The target is a bacterial EthD domain-containing protein. Its binding site combines a helical stretch, running roughly from V68 to P87, with strand residues such as V6, L96 and I98 and the loop around Q93 and P94.

Wait-free reading of the positions needs only the two sequences.

Target: MIKVSVLYPAGASSRFDMDYYLATHIPLVGQRLGAAMKKAEIDQGLAGGAPGAPAPFMAAAHMYFDSVEAFQGAFGPHAAEIMGDLPNFTNAQPVLQISQIRQ

Starting binder: SNPEDYANLTRADKYEIIRRAFADFAAFVKRKRAENGAGGGPEGEDKLQLVINMHDMMVAAFKALLD

Modelled complex:
Amino acid sequence: MIKVSVLYPAGASSRFDMDYYLATHIPLVGQRLGAAMKKAEIDQGLAGGAPGAPAPFMAAAHMYFDSVEAFQGAFGPHAAEIMGDLPNFTNAQPVLQISQIRQ
Amino acid sequence: SNPEDYANLTRADKYEIIRRAFADFAAFVKRKRAENGAGGGPEGEDKLQLVINMHDMMVAAFKALLD
Repeated sequence: MIKVSVLYPAGASSRFDMDYYLATHIPLVGQRLGAAMKKAEIDQGLAGGAPGAPAPFMAAAHMYFDSVEAFQGAFGPHAAEIMGDLPNFTNAQPVLQISQIRQ
Repeated sequence: SNPEDYANLTRADKYEIIRRAFADFAAFVKRKRAENGAGGGPEGEDKLQLVINMHDMMVAAFKALLD
């Protein structure tokens, strides 16, 4: 099982609309990816690791797939539509990581 | 079902998935520029650039996973 993580960096001029993300963007992703996406976790940043530090990411999404191939096959046909929705909820450049789950 | 067929996705099959996503994205960008209007404006182009950057990162991640 693999995890796709999309993290939205915090910054002085950065915006993230969590209400739109939860009400519109995530339902769009779920509808397009269907059963291939086994789970999604949506996080709002609370704090960083240093004393008094703000969260380095405003928000994060963690999405779970059986394999890299399952993710690529489900996402590929809908990539433009899903990624094209980004400006409707953020101006931050996302950080992407695809991980093999080990435990 | 054919578990061997799924597990035997070739490098060429994986490249084809990336190629199709890239081809669809080029058409999307063209369409979005037209929807932004004749002038588009700097704000519209900045929003489109965010989408292009995300697409380029996704393509890079897909290619890295072929190896």

The binder has 67 residues in three helices. Every structure and binding outcome here comes from computation, with nothing measured. Each mutant is compared with the reference, meaning the best design so far.

What happens with F22K, which replaces a phenylalanine on binder helix 2 that has no lasting contact with the target?

Prediction: The effect is large and positive in silico, and the mutant becomes the reference. K22 makes no lasting contact either, though binder Y6 gains target A74 and binder L50 loses target P87. These small shifts do not explain so large a gain.

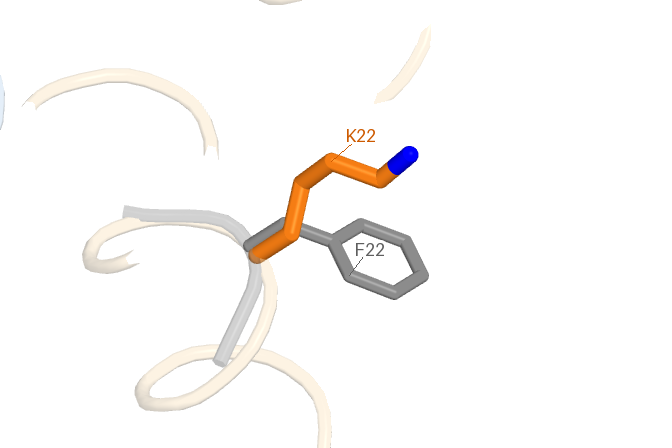
F22K, with no target residue near enough to draw; close-ups show the old side chain in gray, the new in orange and target residues in blue. Here and below, any dashes link polar atoms that lie close in one sampled model; the description keeps to bonds found in a majority of the models.

M54, on binder helix 3, rests against target V6, M83, L86 and P94. How does M54F fare?

Prediction: Modelled affinity rises, and F54 is kept. The ring meets the same residues, while binder M58 gains target M83. A larger, more rigid side chain probably fills this hydrophobic pocket better.

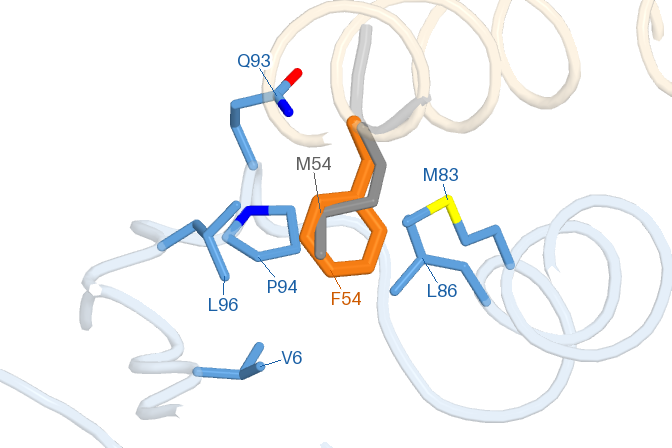
M54F among target V6, M83, L86 and P94.

Binder Y6, on helix 1, lies against target A70, G73 and A74; F28, on helix 2, covers target A80 and G84; and M57, on helix 3, grazes target Q93, P94 and L96. What do Y6F, F28I and M57V do together?

Prediction: The mutant is far less likely to bind, by the model, and the reference stands. No reliable bound arrangement emerges, so neither a contact nor a single substitution can be blamed.

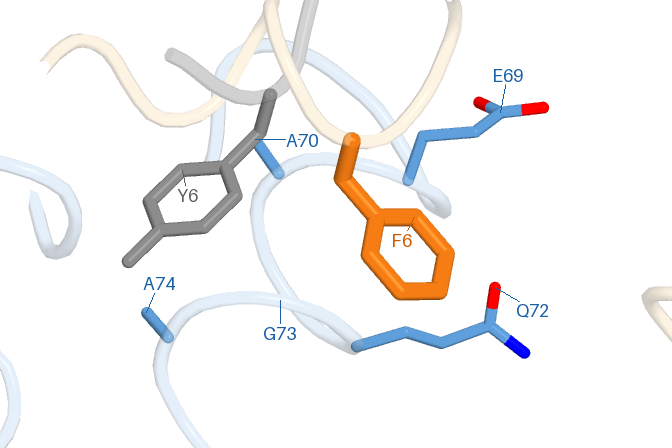
Y6F near target A70, G73 and A74.

K47, on binder helix 3, leans on target P87. Does K47R make a difference?

Prediction: Computed affinity is about level, so K47 stays. Arginine keeps P87 and adds a hydrogen bond to target N88, which may gain little in competition with water.

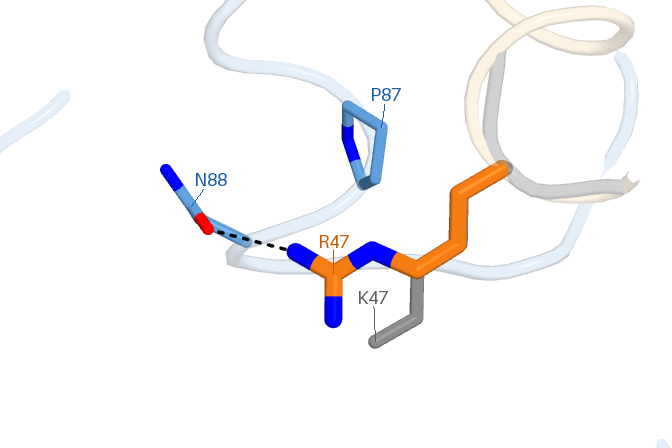
K47R beside target P87 and N88.

Binder loop residue L9 touches target E69. On helix 3, L50 meets target L86, N91 and Q93, and F62 meets target F71 and Q72. What follows from L9F, L50M and F62Q?

Prediction: The mutant underperforms in silico and is set aside. F9 adds target G73 and M50 adds target P87, but Q62 loses F71. Losing that aromatic contact is a plausible cause, although this mutant cannot isolate it.

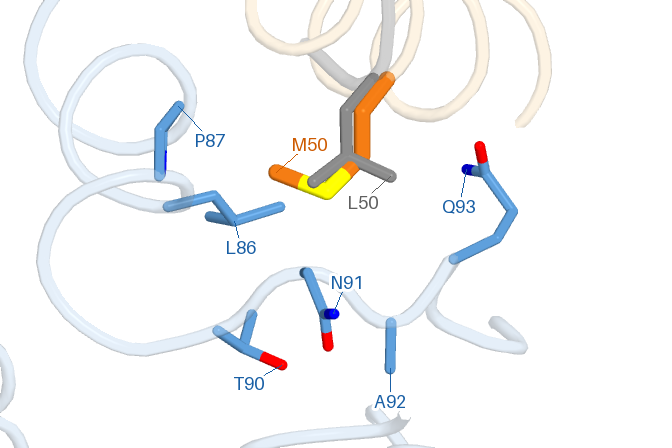
L50M with target L86, P87, N91 and Q93.

What if binder F62, against target F71 and Q72, takes the substitution F62Y alone?

Prediction: Modelled affinity falls sharply, and F62 remains. Tyrosine touches the same residues, so the contacts do not explain the drop. One possibility is that its hydroxyl is buried without a partner, which would fit a dislike of polar groups here, glutamine included.

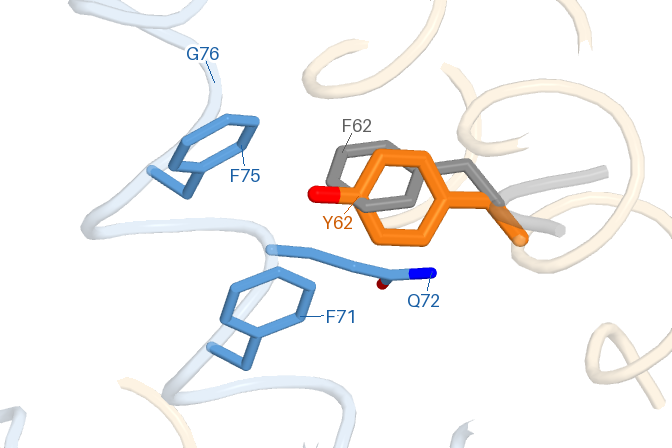
F62Y with target F71, Q72, F75 and G76.

Binder M57 only brushes target Q93, P94 and L96. What does M57Q bring?

Prediction: The computed effect is positive, and Q57 joins the reference. It rests on L96 and hydrogen-bonds to the backbone of P94 and L96, probably satisfying strand-edge groups that methionine cannot. Meanwhile binder K14 gains target Q72, and binder M58 trades target F71 and L96 for A79.

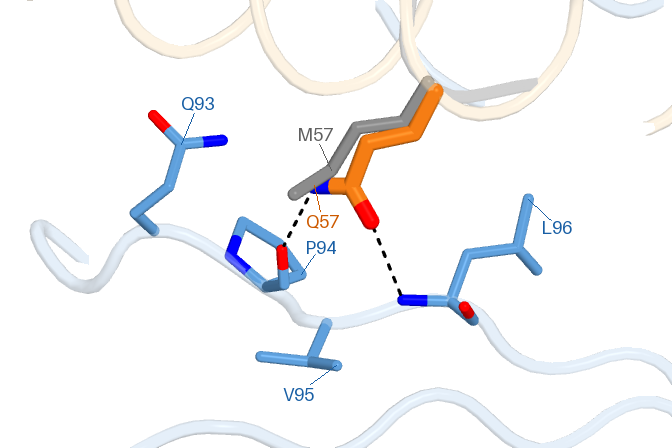
M57Q alongside target Q93, P94, V95 and L96.

G37, on binder helix 2, has no regular partner on the target. Does G37A matter?

Prediction: The effect is neutral in silico, and G37 stays. Alanine generally suits helices better than glycine, but it too finds no partner here.

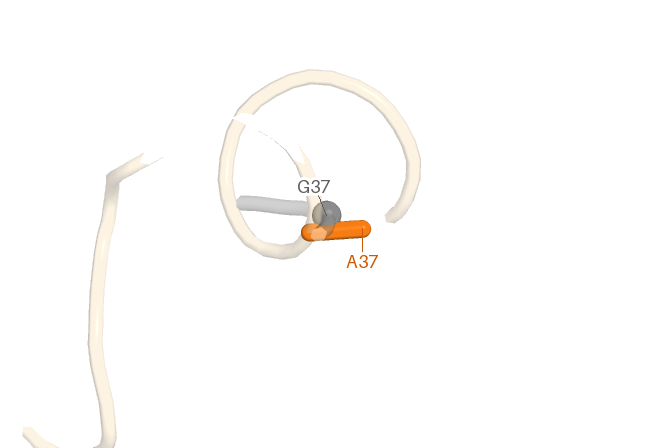
G37A, with no target residue close enough to show.

How does L9F fare by itself, at the binder loop position that touches target E69?

Prediction: The mutant is about as likely to bind, by the model, and is not kept. The ring again reaches target G73 as well as E69. This suggests that the earlier loss with L9F, L50M and F62Q comes from one or both of the latter two.

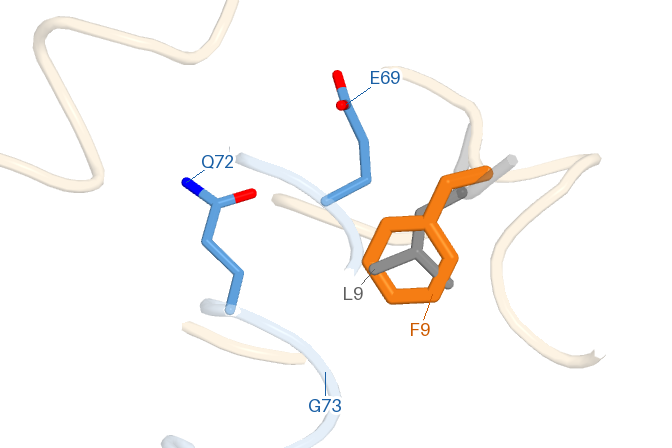
L9F near target E69, Q72 and G73.

K14, on binder helix 2, lies along target E69 and Q72 and forms a salt bridge with E69. What is the result of K14T?

Prediction: Computed affinity falls, so K14 is retained. Short, uncharged threonine hardly reaches either residue, and the missing salt bridge is the likely cost. Other contacts shift too, with binder I17 losing target Q72.

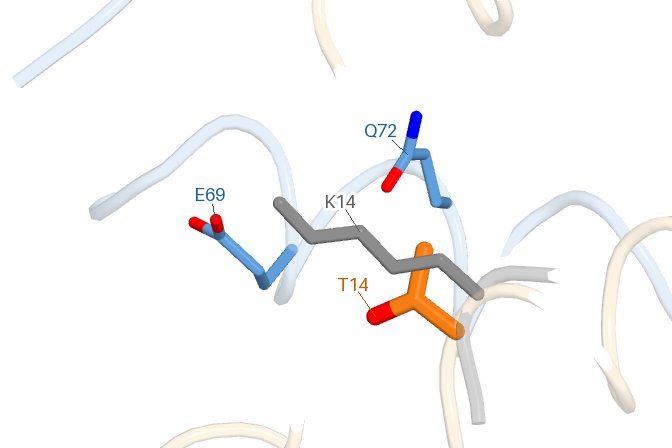
K14T facing target E69 and Q72.

On binder helix 2, A21 just grazes target G76. Y15 on that helix and D46 on helix 3 have no stable target contacts. What comes of Y15E, A21M and D46R?

Prediction: The mutant outperforms the reference in silico, and all three substitutions carry forward. M21 covers target G76 and A79, binder M58 returns from A79 to target F71 and L96, and binder F62 gains target F75. Better packing around M21 is a reasonable guess, but E15 and R46, though still without partners, may contribute.

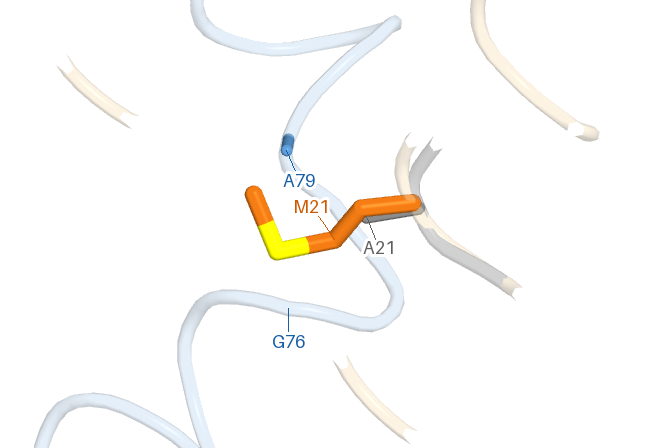
A21M next to target G76 and A79.

Binder Y6 covers target A70, G73 and A74 and hydrogen-bonds to the G73 backbone. How does the design respond to Y6R?

Prediction: Expected affinity hardly moves, and Y6 stays. Arginine only skims target E69, and binder P3 loses target A35. The tyrosine's contacts apparently count for little.

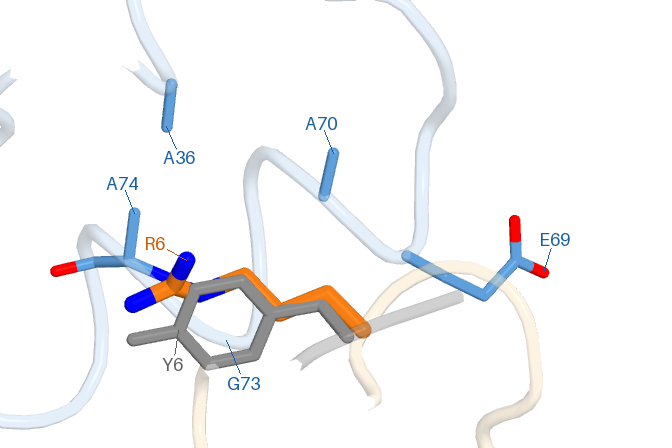
Y6R with target E69, A70, G73 and A74.

Binder F28 now rests on target G84. On helix 3, P42 has no consistent contact, and N53 hydrogen-bonds to target Q93. What about F28Y, P42E and N53D?

Prediction: The modelled effect is neutral, leaving the reference unchanged. Y28 adds target A80, E42 finds no partner, and both D53 and binder L50 lack the former hydrogen bonds to Q93. Those bonds may be dispensable, or gains and losses may cancel.

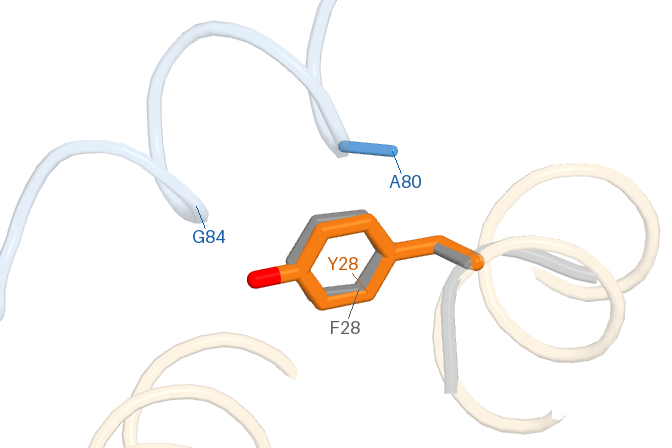
F28Y beside target A80 and G84.

Binder A27, on helix 2, makes no sustained contact, while A61, on helix 3, scarcely reaches target L96 and I98. What if A27E and A61I accompany F28Y, over target G84?

Prediction: The mutant roughly ties in silico and is not adopted. I61 settles against L96 and I98, Y28 keeps G84, and E27 stays unpaired. Extra hydrophobic contact seems to bring no net benefit in this combination.

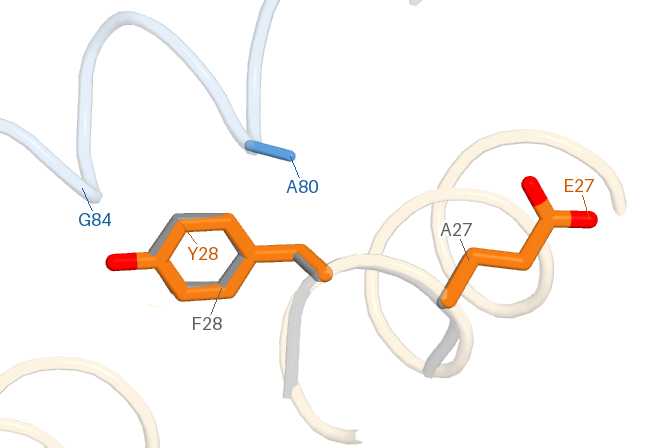
F28Y and A27E, with target A80 and G84.

Back at binder Y6, with its packing on target A70, G73 and A74 and its bond to the G73 backbone, what does Y6W do?

Prediction: Computed affinity holds about steady, and the reference stands. Tryptophan lies on target E69, A70 and G73 without the hydrogen bond. As with arginine, the position appears tolerant.

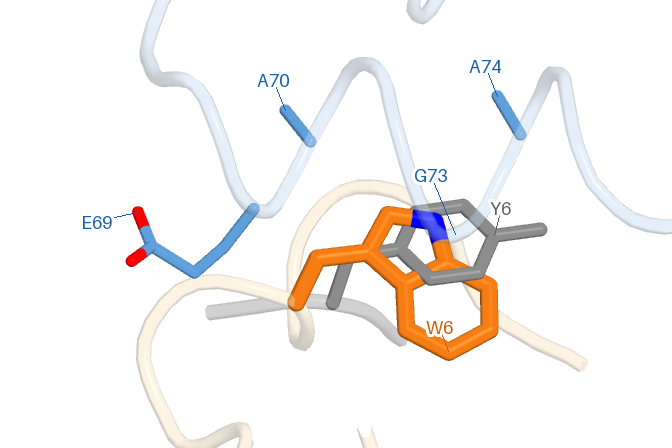
Y6W near target E69, A70, G73 and A74.

I17, on binder helix 2, sits against target Q72. How does I17E compare?

Prediction: Binding is about equally likely, by the model, so I17 remains. Glutamate hydrogen-bonds to Q72, amid small gains and losses elsewhere. A polar contact can apparently stand in for a nonpolar one here.

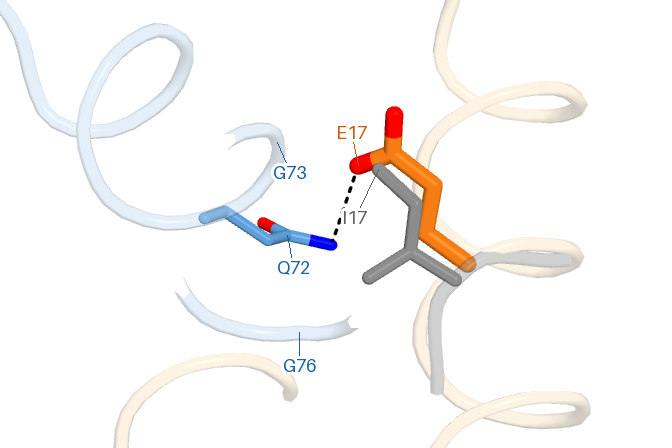
I17E with target Q72, G73 and G76.

Binder F54 occupies the pocket of target V6, M83, L86 and P94. What is the effect of F54Y?

Prediction: Modelled affinity is essentially unchanged, and F54 stays. Tyrosine keeps the same contacts, suggesting that this pocket accommodates a hydroxyl in a way the surroundings of binder position 62 do not.

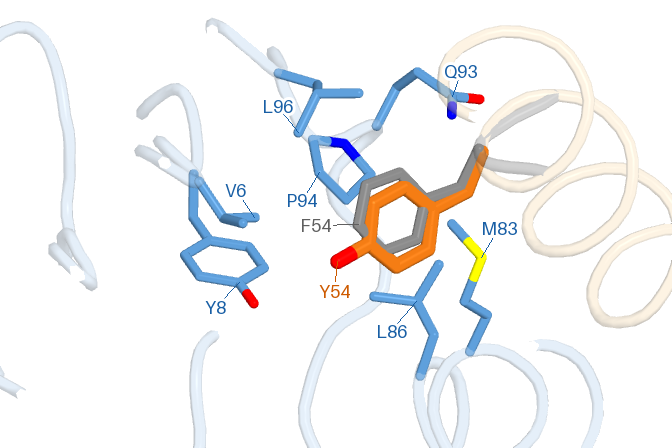
F54Y among target V6, Y8, M83, L86 and P94.

The best design carries Y15E, A21M, F22K, D46R, M54F and M57Q. It far outperforms the start in silico, and its interface is predicted with confidence.

Best design: SNPEDYANLTRADKEEIIRRMKADFAAFVKRKRAENGAGGGPEGERKLQLVINFHDQMVAAFKALLD

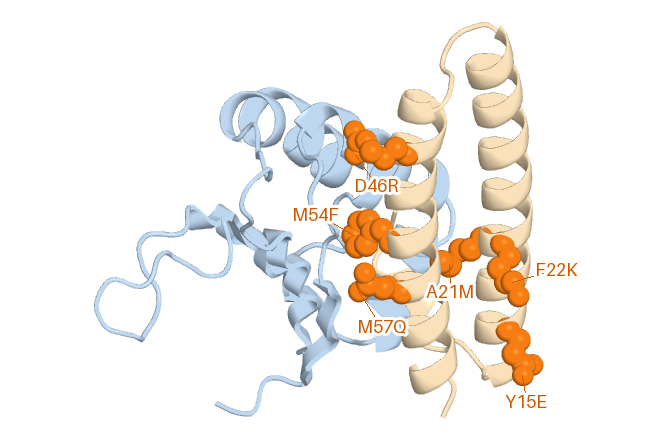
The whole complex, with the target in pale blue, the binder in pale orange and side chains that differ from the start as orange spheres.

Against this target, the predictions favor a binder whose helix 3 offers an aromatic ring at 54 for the pocket of target V6, M83, L86 and P94, glutamine at 57 for the backbone of target P94 and L96, and phenylalanine at 62 for target F71, Q72 and F75. On helix 2, they favor lysine at 14 to pair with target E69, and lysine over phenylalanine at 22, for reasons the contacts leave open. Methionine at 21, over target G76 and A79, is supported only together with binder E15 and R46.

The predictions argue against a polar group at binder position 62, a short uncharged residue at 14, and the combination of Y6F, F28I and M57V. Binder positions 6, 9, 17, 37 and 47 accept the single substitutions tried, and an added contact there does not by itself raise predicted affinity.